User: The target is an oxidized purine nucleoside triphosphate hydrolase from the Patescibacteria group, and the binder is a nanobody.

Target sequence: MRPVTLCFLVKDNKVLLAIKKRSLSGFNVAIGKWNGVGGKVDSGETIKAAAVREISEEIGVKTDEKNLEKVGNIKFYFKDKSEWNQEVHIFLVRDWLGDPKESEEMMPKWYSHDEVPFEDMWQDDKHWLPMVLAGKKVEGRFDFINEGSQIDGFDIREI

Starting nanobody: QWQLVESGGGLVQAGGSLRLSCTASGRTSRIGMMGWYRQTAGNEREWVAYIINNGFTIYADSVKGRFTISRDNAKNTVYLQMNSLKPEDTAVYYCAAHEELAGRPVGVPPKISWGQGTPVTVSS

Predicted starting complex, target first:
Amino acid sequence: MRPVTLCFLVKDNKVLLAIKKRSLSGFNVAIGKWNGVGGKVDSGETIKAAAVREISEEIGVKTDEKNLEKVGNIKFYFKDKSEWNQEVHIFLVRDWLGDPKESEEMMPKWYSHDEVPFEDMWQDDKHWLPMVLAGKKVEGRFDFINEGSQIDGFDIREI
Amino acid sequence: QWQLVESGGGLVQAGGSLRLSCTASGRTSRIGMMGWYRQTAGNEREWVAYIINNGFTIYADSVKGRFTISRDNAKNTVYLQMNSLKPEDTAVYYCAAHEELAGRPVGVPPKISWGQGTPVTVSS
């Protein structure tokens, strides 16, 4: 199962999300969705090293692995697209250098917890992100059908 | 599935304006965003502008400040207002609708539905 990183910078009861404007490698399904910052773990790269790298690449800020607080581990299963299966490692980040900035691919924006735009995020986020922002840690899985167009079921638990 | 019906193309002099429209019909609940692409002869289709269900808009750098995308949700219609047109804007303009996914696959291209295209010619 492919490891993927997902990081949320948090400050003053707000969370940083970024909307993907375009992909330099072509169009993909993530364009137009607000999300945390992250991506695939490269060959020979640790999960935390990938998280730090993605934060720098996507929003231009610098942090260290010690500032990554692990808050979630969620597995995503695609019944008829098993090559899309992924294990998402979720981190909060409270300390960094620099200011998040817009790039060709990403536009960052701070949201108060009550204003998180779930309708323009991946459909799973509303089932776990509020728990994480409230200080909880989560584990579980989502199951998708119809080539990823529909949630079949999920199990999310506090740990 | 849905169908996309476009209108508004034509011939215009440089500096002029055109307004394109695209109406979606059918099972439109799966549309995550709608937008416009354009294609010149011998080239790939290129993205121009799109609008998300919440009204967020994104533009290619080459059209920012000159083109405005908007949506009428009651009519399932998206508009592209093209102002200050230049000869390099000459292309076939395609309405596109991107299928919404519930899941979050990494690096997957979207399923796109296309209109038939509407030619725009900007003369000098």

What is the site like?

Model: It includes a target loop from Lys21 to Ile31, the aromatics Phe76, Phe78, Trp84, Trp122 and Phe144, and a loop around Gly148. Every structure and binding outcome here is computed by a model rather than measured. Numbering runs sequentially along each chain, without an antibody scheme.

User: What does I58F/G103T do, in CDR2 and CDR3?

Model: Predicted stability is about unchanged, so the start remains the running best. Phe58 rests against target Lys21, as isoleucine does. Thr103 exchanges glycine's backbone hydrogen bond with target Gly148 for a bond to Asp124 and packing against Phe76, Phe78 and Phe144. Binder Pro105 loses its aromatic contacts, which may cancel the gain.

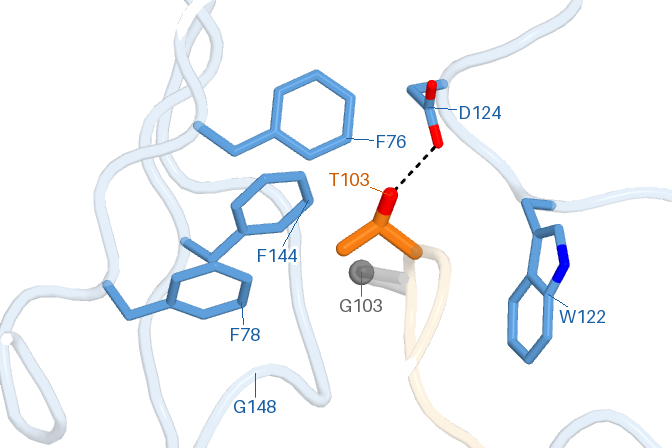
G103T is shown near target Phe76, Phe78, Asp124 and Phe144, with the old side chain gray, the new orange and target residues blue. Throughout, dashed lines are the polar contacts of just the one model drawn; the description keeps to bonds found in a majority of the models.

User: What about Y50S/E100Q/L101Y/A102T, in the same loops?

Model: It is predicted to destabilize the complex greatly. In the running best, binder Tyr50 meets target Ile31, Glu100 pairs with target Lys33, Leu101 touches target Val29, and Ala102 fits against target Gln123 and Phe144. The new design has no reliable placement, so contacts cannot show which replacement does the harm.

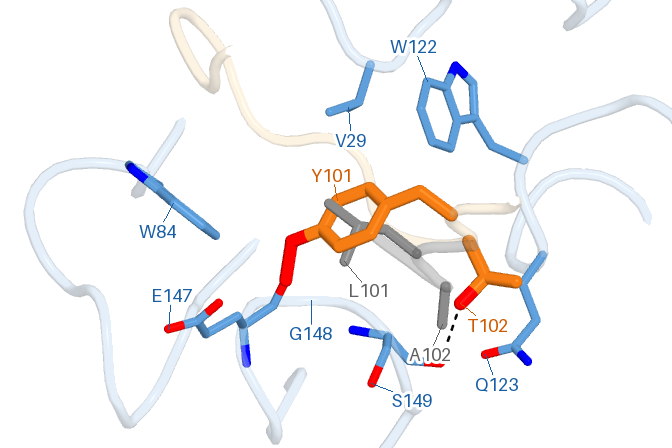
A102T/L101Y is shown with target Val29, Gln123 and Gly148.

User: And M33I/R104F, in CDR1 and CDR3?

Model: This pair is predicted to stabilize the complex and becomes the running best. Binder Arg104 has salt bridges to target Asp124 and Asp125. Phenylalanine gives these up, keeps target Trp122 and the backbone bond to Gln86, and adds Val29 and Ala30. Ile33 only grazes target Ile31, where methionine packs. Sparing a charge the cost of leaving water may help, though neither replacement is tested alone.

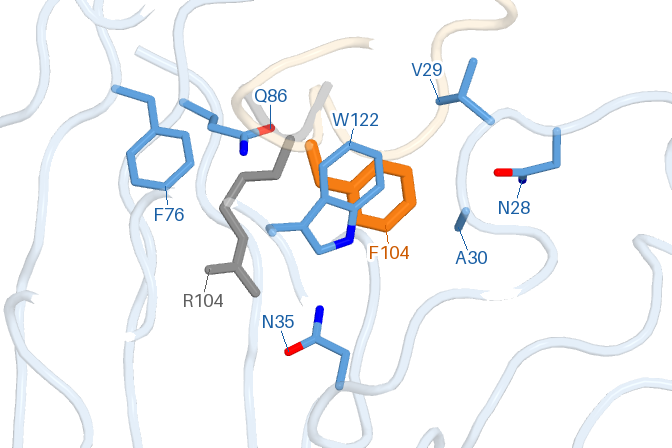
R104F is shown among target Val29, Ala30, Gln86 and Trp122.

User: How does A102W/F104T fare, within CDR3?

Model: A large destabilization is predicted, with no trustworthy pose. Binder Ala102 in the running best forms backbone hydrogen bonds with target Gln123 and Gly148, a close approach that may not accommodate tryptophan. Threonine also removes the ring lying against target Trp122.

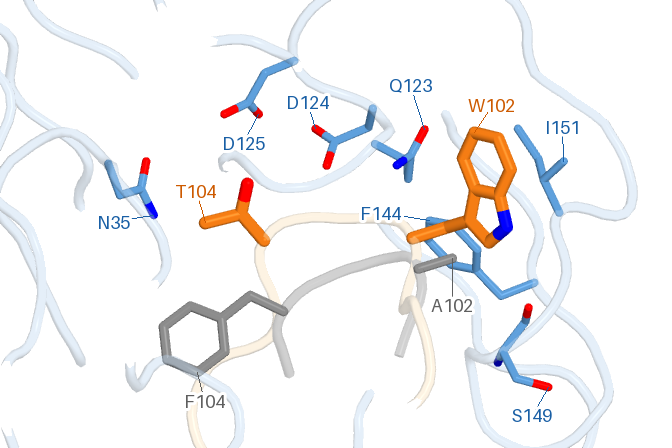
A102W/F104T appears with target Asn35, Gln123 and Phe144.

User: What happens with A102L/P109E, also in CDR3?

Model: It too is predicted to destabilize the complex severely, and the binder cannot be placed with confidence. Binder Pro109 hardly reaches target Phe27, whereas Ala102 is closely packed. That makes leucine the likelier cause, although losing proline could alter the loop's shape.

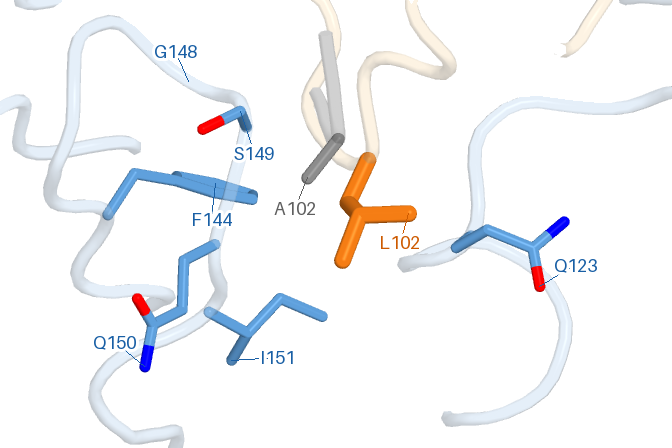
A102L appears beside target Gln123, Phe144 and Gly148.

User: And R30S/H98V/F104Y/V106Y, across CDR1 and CDR3?

Model: The complex is predicted to be about as stable, and the running best stands. Ser30 gives up only a marginal contact, while Val98 keeps target Phe27 but loses Val29. Both tyrosines reproduce their predecessors' contacts, including backbone bonds to target Gln86. Such bonds need no particular side chain, which may explain the tolerance.

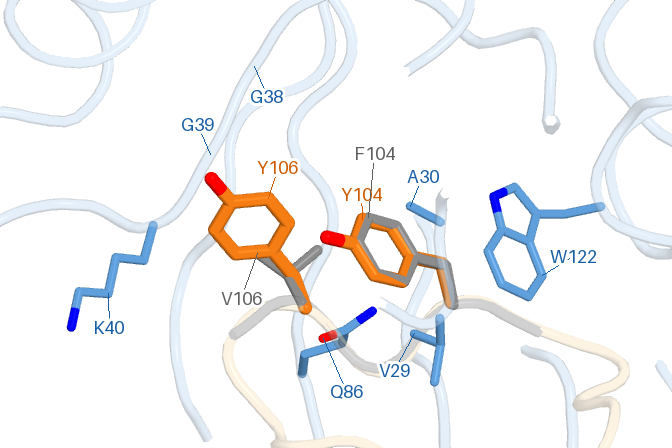
V106Y/F104Y is drawn with target Val29, Gly39, Gln86 and Trp122.

User: What does A102S/G103S do to CDR3?

Model: It is predicted to destabilize the complex sharply, leaving no dependable pose. Serine is small, but it may put an unsatisfied hydroxyl where binder Ala102 meets target Phe144. Replacing binder Gly103 may also restrict the backbone, and the two effects cannot be separated.

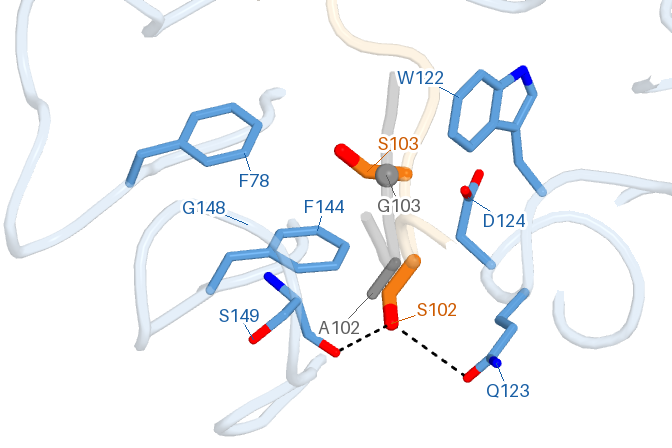
A102S/G103S is drawn with target Gln123, Phe144 and Gly148.

User: How about R30S/F104N, in CDR1 and CDR3?

Model: Predicted stability holds level, so neither replacement is kept. Ser30 has no lasting contact. Asn104 loses target Val29 and Ala30 but retains Trp122 and the backbone bond to Gln86, suggesting that an aromatic ring is not essential here.

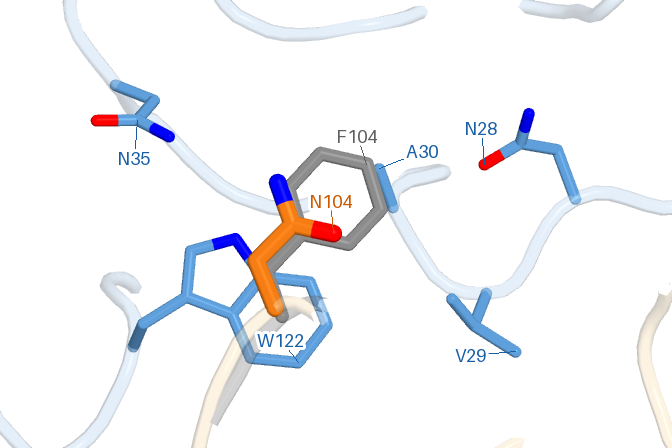
F104N is shown near target Val29, Ala30 and Trp122.

User: And F56D/L101Q/A102V/F104I, in CDR2 and CDR3?

Model: Strong destabilization is predicted, and the pose is uncertain. Polar residues replace binder Phe56, which covers target Ile19, and Leu101, which covers target Val29. Branched side chains also enter binder positions 102 and 104. Lost nonpolar packing and crowding are both plausible causes.

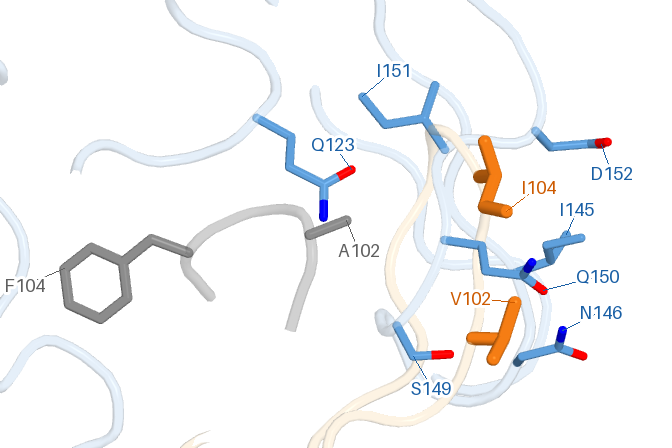
A102V/F104I, laid onto the earlier design's pose, is shown with target Gln123, Ser149 and Gln150.

User: What comes of R30H/G103I, in CDR1 and CDR3?

Model: The pair is predicted to destabilize the complex. His30 makes no steady contact. Ile103 reaches target Phe76, Phe78 and Phe144, but binder Phe104 loses its backbone bond to target Gln86, and binder Val106 leaves target Gly39. As with threonine, filling this space seems to cost neighboring contacts.

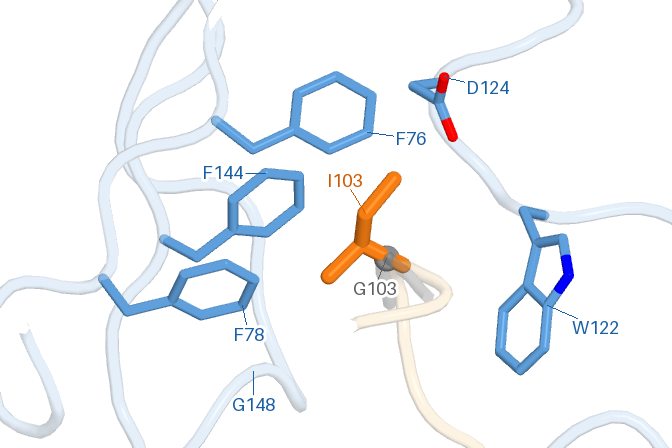
G103I is shown among target Phe76, Phe78 and Phe144.

User: What about I58E/H98L, in CDR2 and CDR3?

Model: This design is predicted to stabilize the complex and is the new running best. Binder position 58 trades packing against target Lys21 for a salt bridge with Arg22. Leu98 keeps histidine's contacts with target Phe27 and Val29 and adds Asn28, while binder Tyr37 and Trp47 gain contacts on that loop. Charge pairing and nonpolar fit could both contribute.

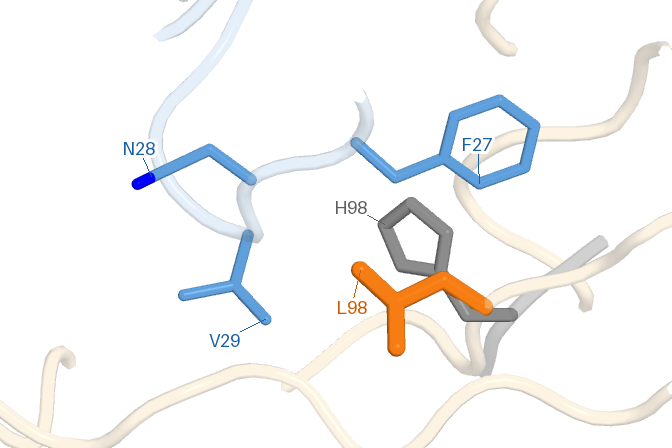
H98L appears against target Phe27, Asn28 and Val29.

User: And Y50W/N54Q, both in CDR2?

Model: The prediction is a destabilized complex. Trp50 still lies against target Phe27 and Ile31 but lacks tyrosine's hydrogen bond to the Ser23 backbone. Binder position 54 is peripheral before and after, so the missing hydroxyl is a reasonable suspect.

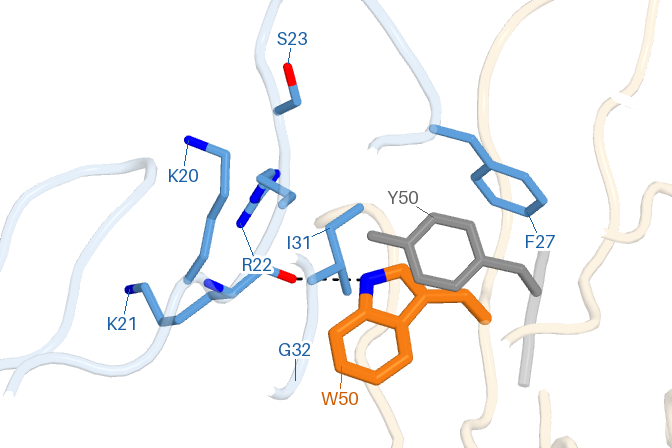
Y50W appears with target Ser23, Phe27 and Ile31.

User: How does N54K/Y59R/A96L/F104W do, across CDR2 and CDR3?

Model: It is predicted to destabilize the complex. Lys54 and Arg59 make little or no contact, and Leu96 meets target Phe27 as alanine does. Trp104 loses target Val29, and binder Tyr37 and Trp47 shift toward target Arg22. These contacts single out no clear cause.

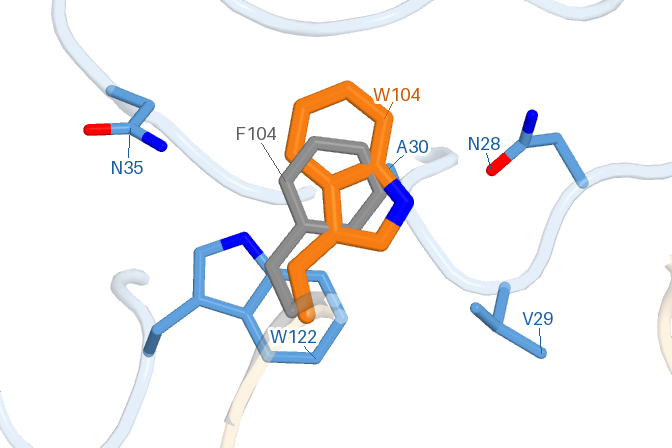
F104W is drawn near target Val29, Ala30 and Trp122.

User: What does A102L/F104V do, in CDR3?

Model: The complex is predicted to be heavily destabilized. Leu102 keeps the backbone bond with target Gly148 but loses the one with Gln123, along with packing against Gln123, Phe144 and Gln150. Val104 touches target Phe78 instead of Trp122 and loses the Gln86 bond. The loop appears to be unseated.

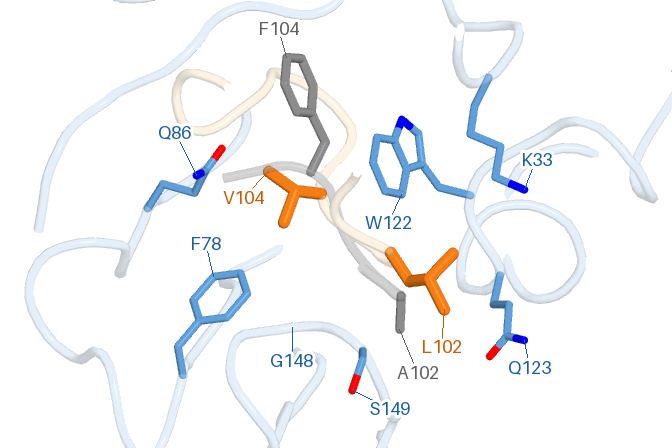
A102L/F104V is drawn with target Phe78, Gln86, Trp122 and Gln123.

User: And G32Y/P109E, in CDR1 and CDR3?

Model: Together they are predicted to stabilize the complex, and both join the running best. Binder Tyr32 hydrogen bonds to the backbone of target Ile31, where glycine has no steady contact. Glu109 stays off the target, but neighboring binder Pro110 gains target Val29 and Trp84, so either replacement may help. This also points toward A102L as the problem in A102L/P109E.

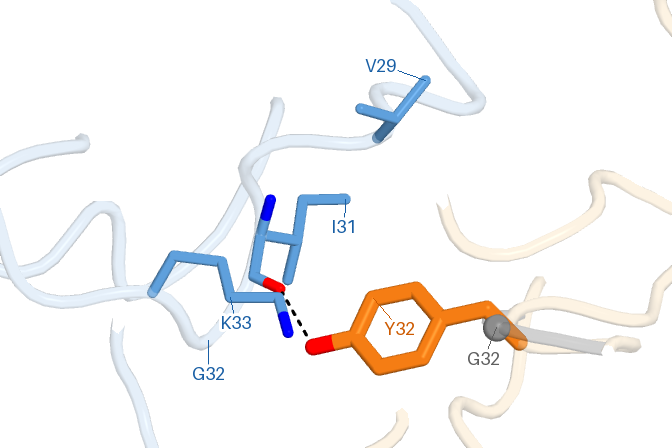
G32Y is shown beside target Ile31, Gly32 and Lys33.

User: What happens with F56L/E58I/A96G/E99R, in CDR2 and CDR3?

Model: Stabilization is predicted, making this the running best. Arg99 forms a salt bridge with target Glu147 and touches Ser149, where glutamate has no steady partner. Ile58 gives up the salt bridge to target Arg22 but still packs there, and Leu56 and Gly96 only brush the target. The charge reversal is an appealing explanation, though it is not isolated.

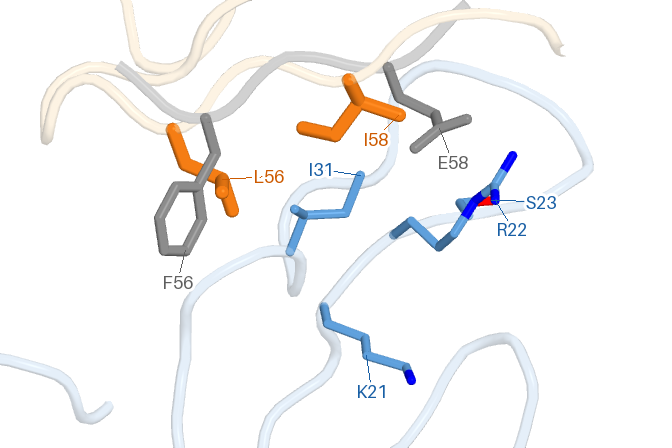
E58I/F56L is shown with target Lys21, Arg22 and Ile31.

User: How about Y50E/I58E/V106Q/V108F, in those same loops?

Model: It is predicted to destabilize the complex greatly. Glu50 gains a salt bridge to target Arg22 but loses tyrosine's bonds to the Ser23 and Gly26 backbones and its packing against Ile31. Gln106 swaps a bond to target Arg2 for one to Gly38, and Phe108 adds target Arg2 and Glu83. The new contacts apparently fail to offset the losses.

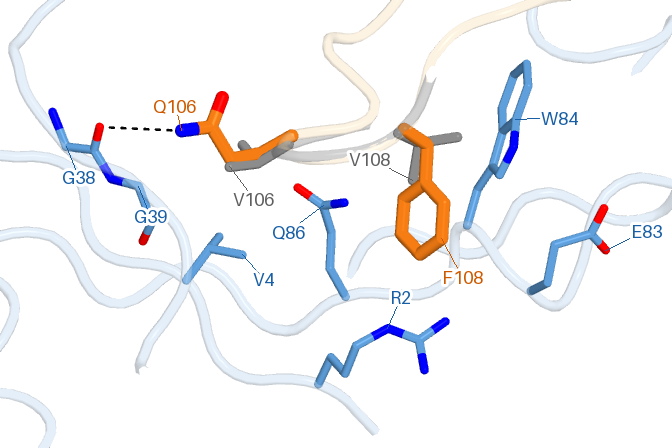
V106Q/V108F appears with target Arg2, Val4, Gly38 and Trp84.

User: And Y50K/L101Q, in CDR2 and CDR3?

Model: Here too a large destabilization is predicted. Lys50 keeps target Phe27 and the Gly26 bond but loses Ser23 and Ile31. Gln101 bonds to the backbone of target Glu147, giving up leucine's packing against Val29, Trp84 and Gly148. Both replacements sacrifice nonpolar contact, which may explain the drop.

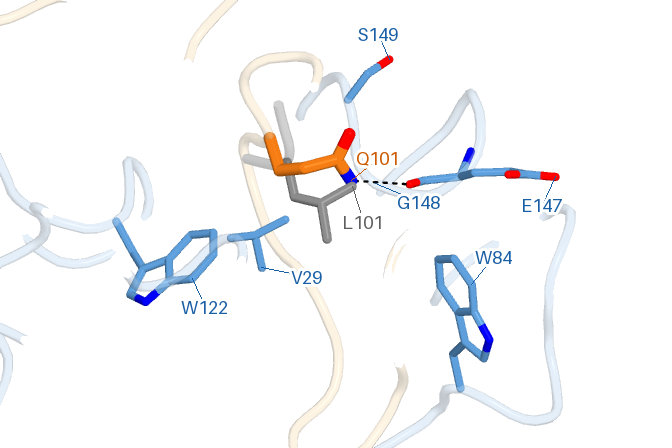
L101Q appears near target Val29, Trp84, Glu147 and Gly148.

User: Which design is best overall?

Model: The one carrying G32Y/M33I/F56L/A96G/H98L/E99R/R104F/P109E, with position 58 back to isoleucine. Its complex is predicted to be far more stable than the starting one, with a confidently modelled interface.

Final nanobody: QWQLVESGGGLVQAGGSLRLSCTASGRTSRIYIMGWYRQTAGNEREWVAYIINNGLTIYADSVKGRFTISRDNAKNTVYLQMNSLKPEDTAVYYCGALRELAGFPVGVEPKISWGQGTPVTVSS

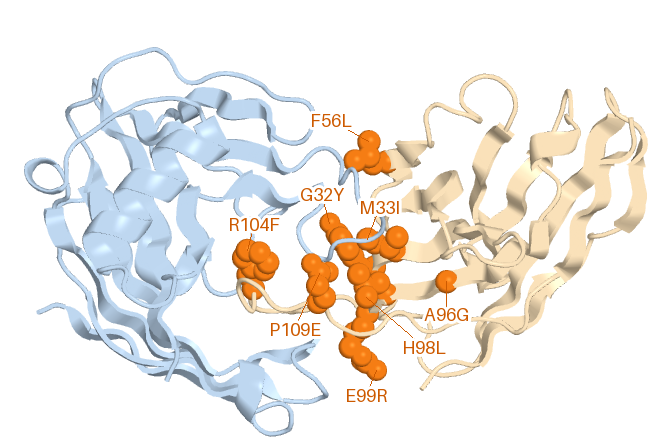
The whole final complex has the target pale blue, the binder pale orange and side chains that differ from the start as orange spheres.

User: What does this target want from a binder?

Model: The predictions favor two gripping surfaces. One holds the target loop around Phe27, using binder Tyr32, Tyr37, Trp47 and Tyr50 to combine packing with hydrogen bonds to the target backbone, and Leu98 for nonpolar contact.

The other is a closely seated CDR3. It favors nonpolar Leu101 against target Val29 and Trp84, small Ala102 bonded to target Gln123 and Gly148, and backbone bonds from positions 104 and 106 to target Gln86. Phenylalanine suits binder position 104, though tyrosine and asparagine appear tolerated, and Arg99 complements target Glu147.

The predictions argue against replacing binder Tyr50, Leu101 or Ala102, since every design that does so fares worse, although always alongside other replacements. They also favor keeping binder Gly103, and avoiding extra bulk or charge that costs existing backbone bonds and nonpolar packing.